Side-chain swaps in a nanobody against BolA-like protein 3

The target was BolA-like protein 3 from a flatworm (Platyhelminthes), possibly a single domain of it. The site spanned a helix, an exposed strand and the loops beside them.

Target sequence: MFMPVFGKKPCNIALFARLLATVGETRLTKILAKTFVKARLIEVSDVSGGCGAMYKIRIESEDFGGMSVLSQHRAVKEALKSEIKDMHGLTISTKY

Starting nanobody: QVQLQESGGGLVQAGGSLRLSCAASGNIDSILAMGWYRQAPGKERELVASIFINDITNYADSVKGRFTISRDNAKNTVYLQMNSLKPEDTAVYYCAALLATGRVRIGPSEINYQYWGQGTQVTVSS

In silico complex, binder last:
């Protein structure tokens, strides 16, 4: 018999540890910055307590000029395609 | 945490050259960009040059053609080569680093560089 929250606790990072980006947040941010060279804002948030299972991503970039919102989201997913397969959820917000 | 150490400042005659160095240590794998800023007495701090992880560079109009920013990844050091120096270049020069935190602003306004060096004085005499 193990602790009741065992599956929830091994992935969680304590609140004061959230003063720094997670390894996953850093890795995804670097990929997006290399891909979207005209980005003004990149936000990557691990919303799964640091487990890398669920992310919210916000990008504002001139790279999106002339693109539909669907095309913008597809570009973000394509940039992250090798990373997405390890995620359970991903929310993307884009702005030209 | 990243620590930035500037060096290479000093006194030089107009028309001369200096090379500034900024050595980065600590969590250097998270660095997205490094830049040089300067502040003259009574003036606001201003961007001089920046270099991004993808080697794209930017320069203030006042230094284009005279200053060159470069990076040595083996030494985790960024350089500012300053040629054809003018008395107007007299300032304290600061190195800054932008890290891949959970939220970064890369655009020209509302810069969120998180780490700064102590500054190095550059004085250009007539």
């Amino acid at each position: 018999m193990f602790m009741p929250v065992f599956g929830k606790k091994p992935c969680n990072i304590a609140l004061f540890a959230r003063l720094l980006a997670t390894v996953g947040e850093t890795r995804l941010t670097k990929i997006l910055a290399k891909t979207f060279v005209k980005a003004r804002l990149i936000e990557v948030s691990d919303v799964s307590g640091g487990c890398g299972a669920m992310y919210k991503i916000r990008i504002e970039s001139e790279d999106f000029g002339g693109m539909s919102v669907l095309s913008q989201h597809r570009a973000v997913k394509e940039a992250l395609k090798s990373e997405i397969k390890d995620m359970h959820g991903l929310t993307i917000s884009t702005k030209y | 945490q990243v620590q930035l150490q500037e060096s290479g400042g000093g006194l030089v005659q107009a028309g001369g050259s200096l090379r500034l160095s900024c050595a980065a240590s600590g969590n250097i794998d998270s660095i997205l960009a490094m830049g040089w800023y300067r502040q003259a007495p009574g003036k606001e701090r201003e961007l001089v040059a920046s270099i991004f992880i993808n080697d794209i560079t930017n320069y203030a109009d006042s230094v284009k053609g005279r200053f060159t920013i470069s990076r040595d990844n083996a030494k985790n050091t960024v350089y500012l080569q300053m040629n054809s120096l003018k008395p107007e270049d007299t300032a304290v020069y600061y190195c800054a680093a932008l890290l891949a935190t959970g939220r970064v602003r890369i655009g020209p306004s509302e810069i969120n560089y998180q780490y700064w060096g102590q500054g190095t004085q550059v004085t250009v005499s007539s």

Every structure and effect on binding here came from prediction and is at best a reasonable guess, not a measurement. Residues are numbered sequentially along each chain, not by an antibody scheme.

In the starting model, CDR3 residues Gly102, Val104, Ile106 and Gly107 paired their backbone with the target strand from Arg40 to Val44. CDR1 and CDR2 lay against target Lys30, Lys34 and Val37. Each variant was made from the incumbent, the best nanobody so far, and compared with it.

Computed for Ala100 to His: much weaker binding to the target. This CDR3 alanine had nestled against target Thr26 and Thr29, its backbone hydrogen-bonded to Thr26. With histidine, the nanobody could not be placed reliably, perhaps because the ring had no room beside the helix. Alanine stayed.

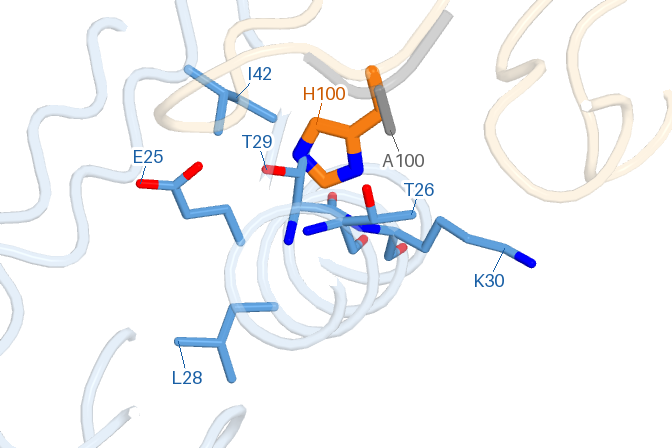
Ala100 to His, laid onto the earlier pose near target Thr26 and Thr29, with the old side chain gray, the new one orange and target residues blue. The close-ups each come from a single predicted structure, whose polar contacts are dashed; the description keeps to bonds found in a majority of the models.

Due to Leu32 to Asn, the predicted interaction was severely undermined. The CDR1 leucine had rested on target Lys30, and the variant had no dependable binding mode. A short polar amide is probably a poor partner for the hydrocarbon stem of a lysine. Leucine was retained.

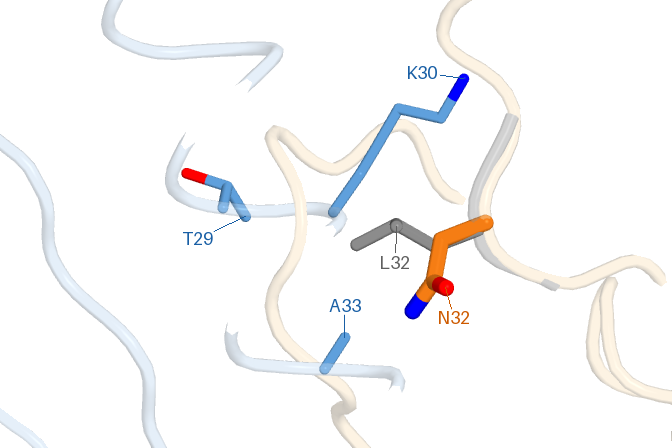
Leu32 to Asn, overlaid on the earlier pose beside target Thr29, Lys30 and Ala33.

Thr101 to Asp with Arg103 to Asn likely made the nanobody a looser binder than the incumbent. In CDR3, Thr101 had only grazed target Ala21 and Thr29, while Arg103 formed a salt bridge with target Glu43. The new placement was uncertain. Losing a positive charge and adding a negative one near a glutamate could have hurt, but neither swap was isolated. Both were dropped.

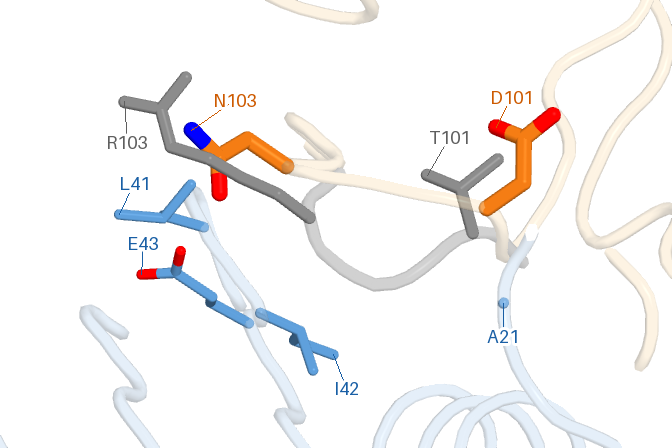
Thr101 to Asp and Arg103 to Asn, with target Ala21, Leu41, Ile42 and Glu43.

The Arg105 to Gln variant looked, in the model, like neither a better nor a worse binder than the incumbent. Both CDR3 side chains merely brushed target Arg40 and Leu41, suggesting that the charge contributed little here. Arginine stayed.

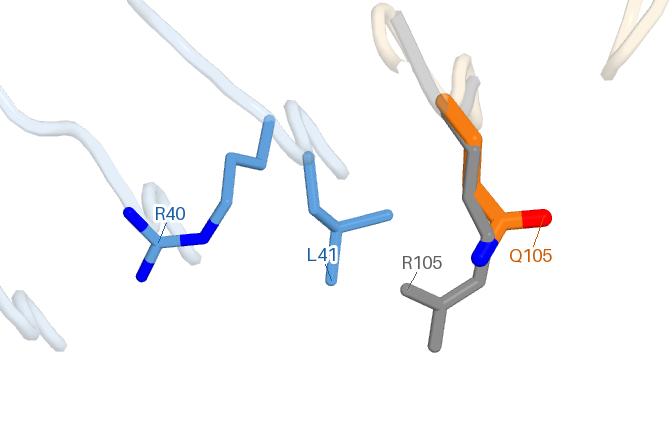
Arg105 to Gln beside target Arg40 and Leu41.

After Arg105 to Lys, the nanobody was expected to show about the same affinity as the incumbent. Lysine preserved the positive charge and the faint contact with target Arg40 and Leu41. It offered nothing new and was not adopted.

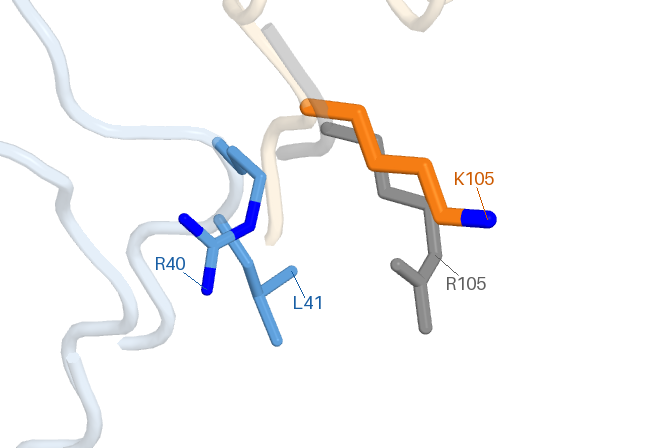
Arg105 to Lys beside target Arg40 and Leu41.

Computed for Ala100 to Tyr with Gly107 to Gln: much weaker binding. Ala100 had sat against the target helix, and the Gly107 backbone had bonded to that of target Arg40. No trustworthy complex emerged, and the pair was discarded. Crowding at position 100 would fit the histidine result, though the glutamine may also have disturbed the strand pairing.

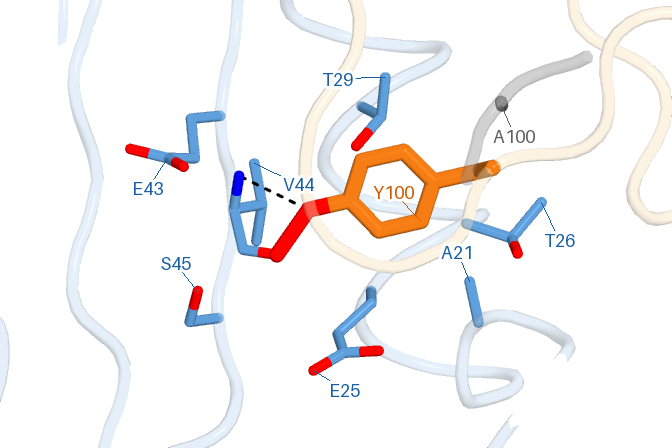
Ala100 to Tyr among target Glu25, Thr26, Thr29 and Val44.

Due to Val104 to Ile, the modelled interaction was undermined. The backbone bond to target Ile42 survived, but the side chain now leaned on target Thr29 instead of Ile42, and binder Ala100 gained contact with target Lys30. One extra carbon may have spoiled a close fit between strand and helix. Valine stayed.

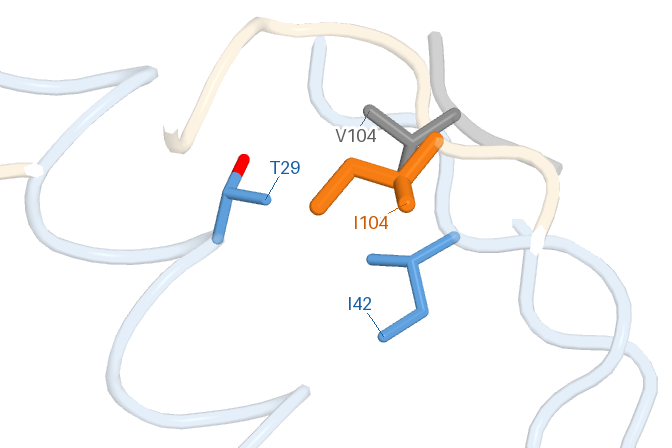
Val104 to Ile with target Thr29 and Ile42.

Gly102 to Arg with Arg103 to Gln was predicted to make the nanobody a tighter binder. Arg102 kept the glycine's backbone bond to target Val44 and reached target Ala21 and Glu25, forming a salt bridge with the latter. Gln103 gave up the bridge to target Glu43 but lay against both it and Leu41, while binder Ala100 lost its hydrogen bond to target Thr26. The new contacts apparently outweighed the losses, and both swaps were carried forward.

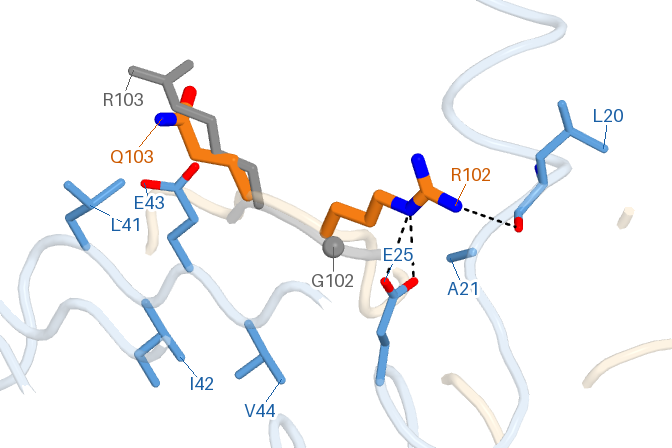
Gly102 to Arg and Arg103 to Gln, with target Ala21, Glu25, Leu41, Glu43 and Val44.

The Ser109 to Asp variant looked like a far better binder than the incumbent in the prediction. Neither residue at this CDR3 position held a lasting contact with the target. Elsewhere, binder Arg102 gained packing on target Ser45, and binder Ile106 on target Ile42, a contact also seen at the start. Aspartate may have steadied the loop, though the contacts did not explain so large a gain. This became the incumbent.

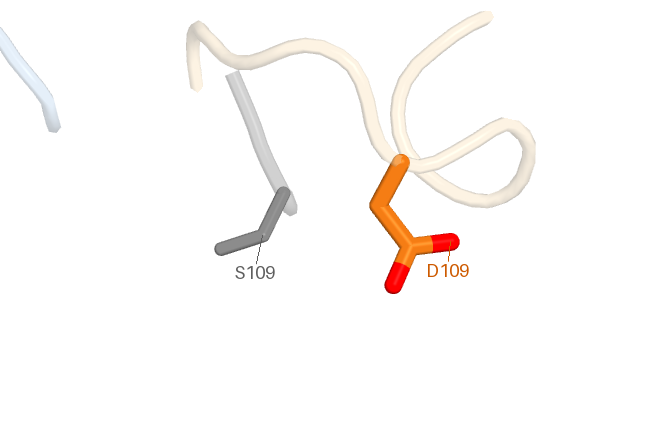
Ser109 to Asp, with no target residue near enough to draw.

After Arg102 to His with Arg105 to Val, the nanobody showed a large loss in computed affinity. His102 hydrogen-bonded to target Arg18, Val44 and Ser45, but the salt bridge to target Glu25 was gone. Arg105 had by now settled against target Leu41, which valine only skimmed. The added hydrogen bonds seemingly could not offset these combined losses, and neither swap was kept.

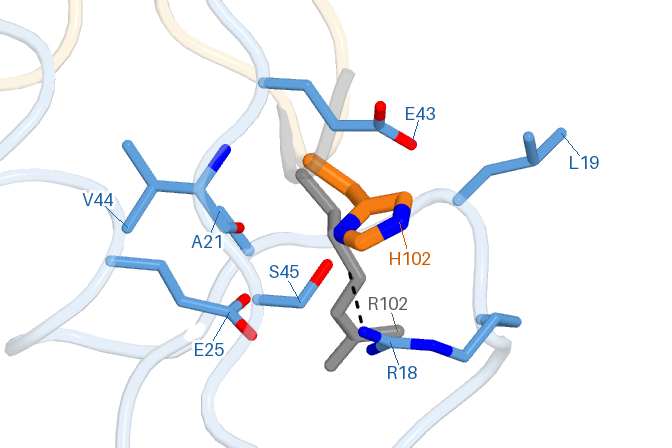
Arg102 to His with target Arg18, Glu25, Val44 and Ser45.

Computed for Val104 to Phe: much weaker binding to the target. Phenylalanine kept the contacts with target Ile42 and added Thr29, and binder Leu99 met target Leu20. However, binder Ala100 came off target Thr29, and binder Arg102 off target Ser45. As with isoleucine, extra bulk seemed to upset the fit, so valine remained.

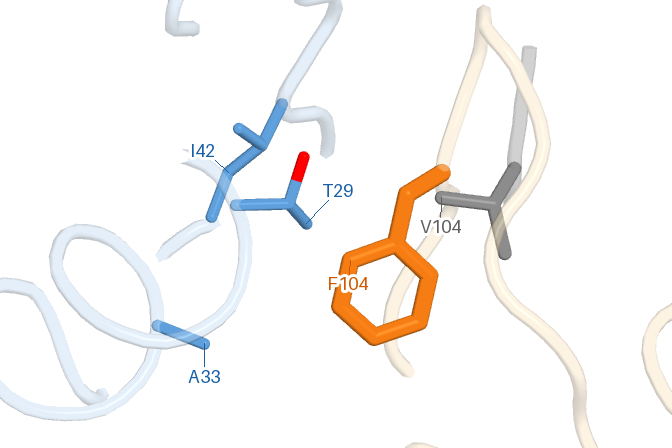
Val104 to Phe, with the old binder laid onto the new pose near target Thr29, Ala33 and Ile42.

Due to Ile111 to Arg, the predicted interaction was reinforced. This CDR3 position had no persistent target contact before or after, but binder Arg102 gained a hydrogen bond to the backbone of target Arg18. The benefit was presumably indirect, perhaps through the shape of the loop. Arg111 joined the incumbent.

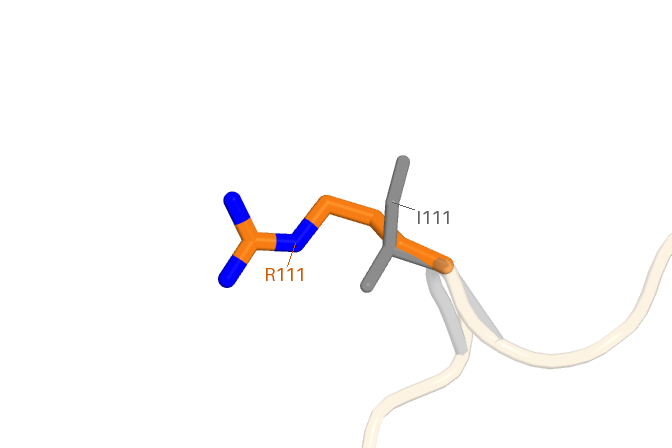
Ile111 to Arg, with no target residue within drawing range.

Arg102 to Ser likely made the nanobody a looser binder, by the model's estimate. Serine preserved the backbone pairing with target Val44 but lost the Glu25 salt bridge, the bond to Arg18 and the packing on Ser45. It was probably too short to span those target residues, and it lacked the charge. Arginine stayed.

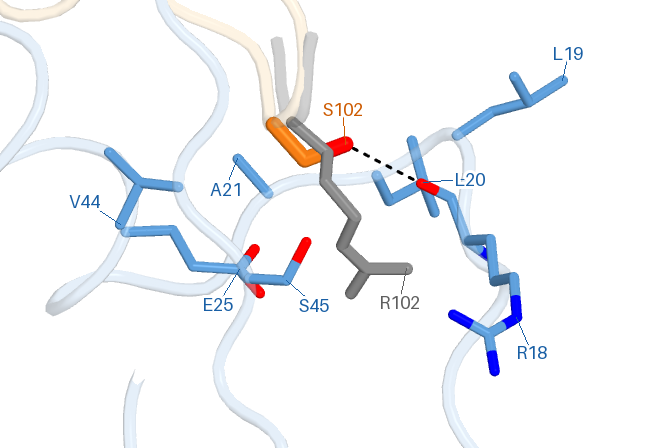
Arg102 to Ser with target Arg18, Glu25, Val44 and Ser45.

The Ser30 to Gly variant looked level with the incumbent in predicted binding. This CDR1 position lay at the fringe of the interface, scarcely meeting target Thr26 in either form, so the hydroxyl appeared dispensable. The incumbent was unchanged.

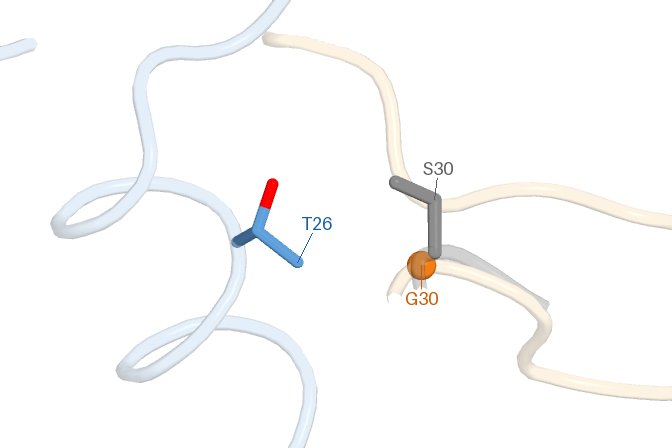
Ser30 to Gly near target Thr26.

After Arg102 to Gly, the nanobody was expected to lose affinity relative to the incumbent. Only the backbone bond to target Val44 remained at this position. Binder Ala100 recovered its bond to target Thr26, but binder Val104 and Ile106 both lost their packing on target Ile42. This reversion isolated the contribution of the arginine, which was kept, and suggested that it also helped seat its neighbours.

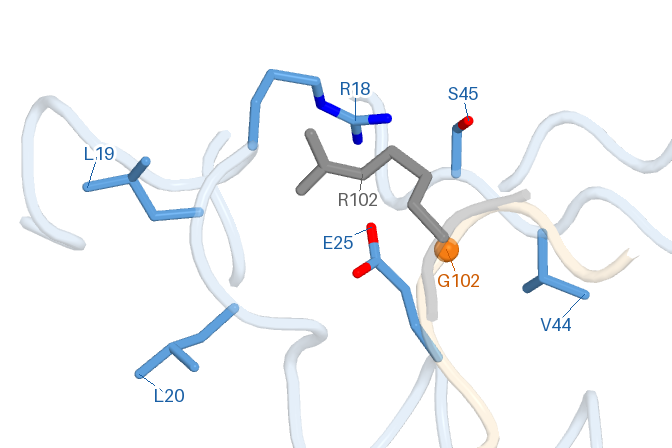
Arg102 to Gly with target Arg18, Glu25, Val44 and Ser45.

Computed for Asp29 to Asn: essentially unaltered binding. This CDR1 residue bonded to target Lys30 through its backbone in both forms, which may be why removing the charge mattered little. Binder Ala100 lost its packing on target Thr26 at no evident cost. Aspartate stayed.

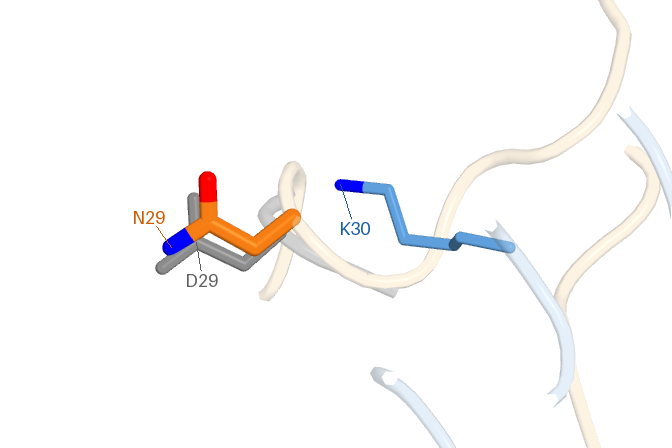
Asp29 to Asn beside target Lys30.

Due to Arg105 to Val, this time alone, the modelled interaction was undermined. Arginine had lain against target Leu41, whereas valine hardly reached it or Arg40. Hydrogen bonds also vanished from binder Arg102 to target Arg18 and from binder Gln103 to target Glu43. Since glutamine and lysine had been tolerated, albeit in the starting design, length and flexibility probably mattered more than charge. The swap was dropped.

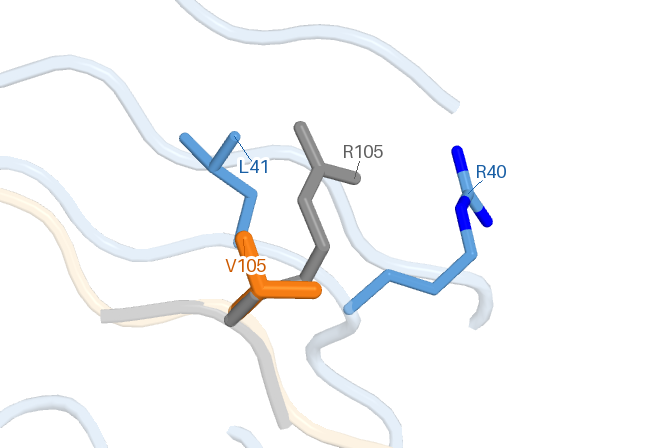
Arg105 to Val beside target Arg40 and Leu41.

Leu32 to Arg was predicted to make the nanobody a far looser binder. Leucine had been resting on target Lys30, and with arginine the model found no convincing placement. Charge repulsion was possible, but neutral asparagine had also fared badly, pointing to lost hydrophobic packing as the shared cause. Leucine stayed.

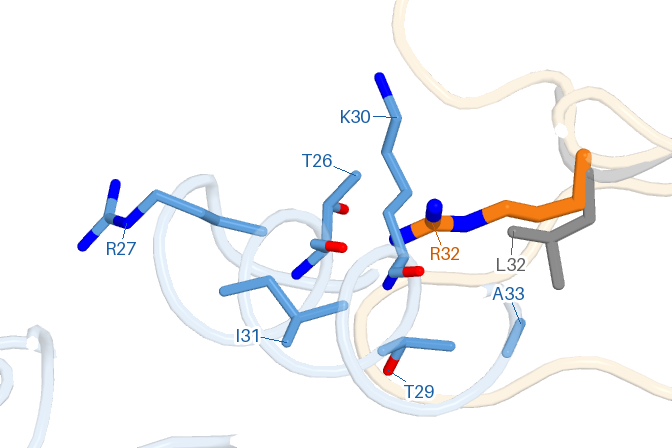
Leu32 to Arg, overlaid on the earlier pose near target Arg27, Thr29, Lys30 and Ala33.

The best design overall carried Gly102 to Arg, Arg103 to Gln, Ser109 to Asp and Ile111 to Arg. It was predicted to bind far better than the start, with a confidently modelled interface.

Final nanobody: QVQLQESGGGLVQAGGSLRLSCAASGNIDSILAMGWYRQAPGKERELVASIFINDITNYADSVKGRFTISRDNAKNTVYLQMNSLKPEDTAVYYCAALLATRQVRIGPDERNYQYWGQGTQVTVSS

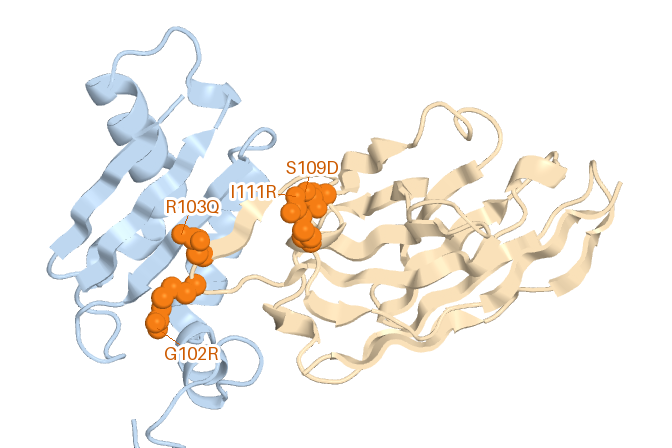
The whole final complex, with the target pale blue, the nanobody pale orange and the side chains that differ from the start as orange spheres.

The predictions favored a CDR3 that paired its backbone with target Arg40, Ile42 and Val44, with side chains sized to their surroundings. On the binder, that meant a small alanine at 100, a long, positive arginine at 102 reaching target Glu25, a compact valine at 104 and a long, flexible residue at 105. Gln103 fitted beside target Leu41 and Glu43 but was never tested alone. Away from direct contact, binder Asp109 and Arg111 each helped, apparently indirectly.

They also favored hydrophobic Leu32 of the binder against target Lys30. Binder Ile53, Asn54, Ile56 and Ile106 supplied further packing but were never varied. The changes to avoid, by these predictions, were rings at 100, extra bulk at 104, polar or charged residues at 32, valine at 105 and any swap at 102 that gave up the salt bridge.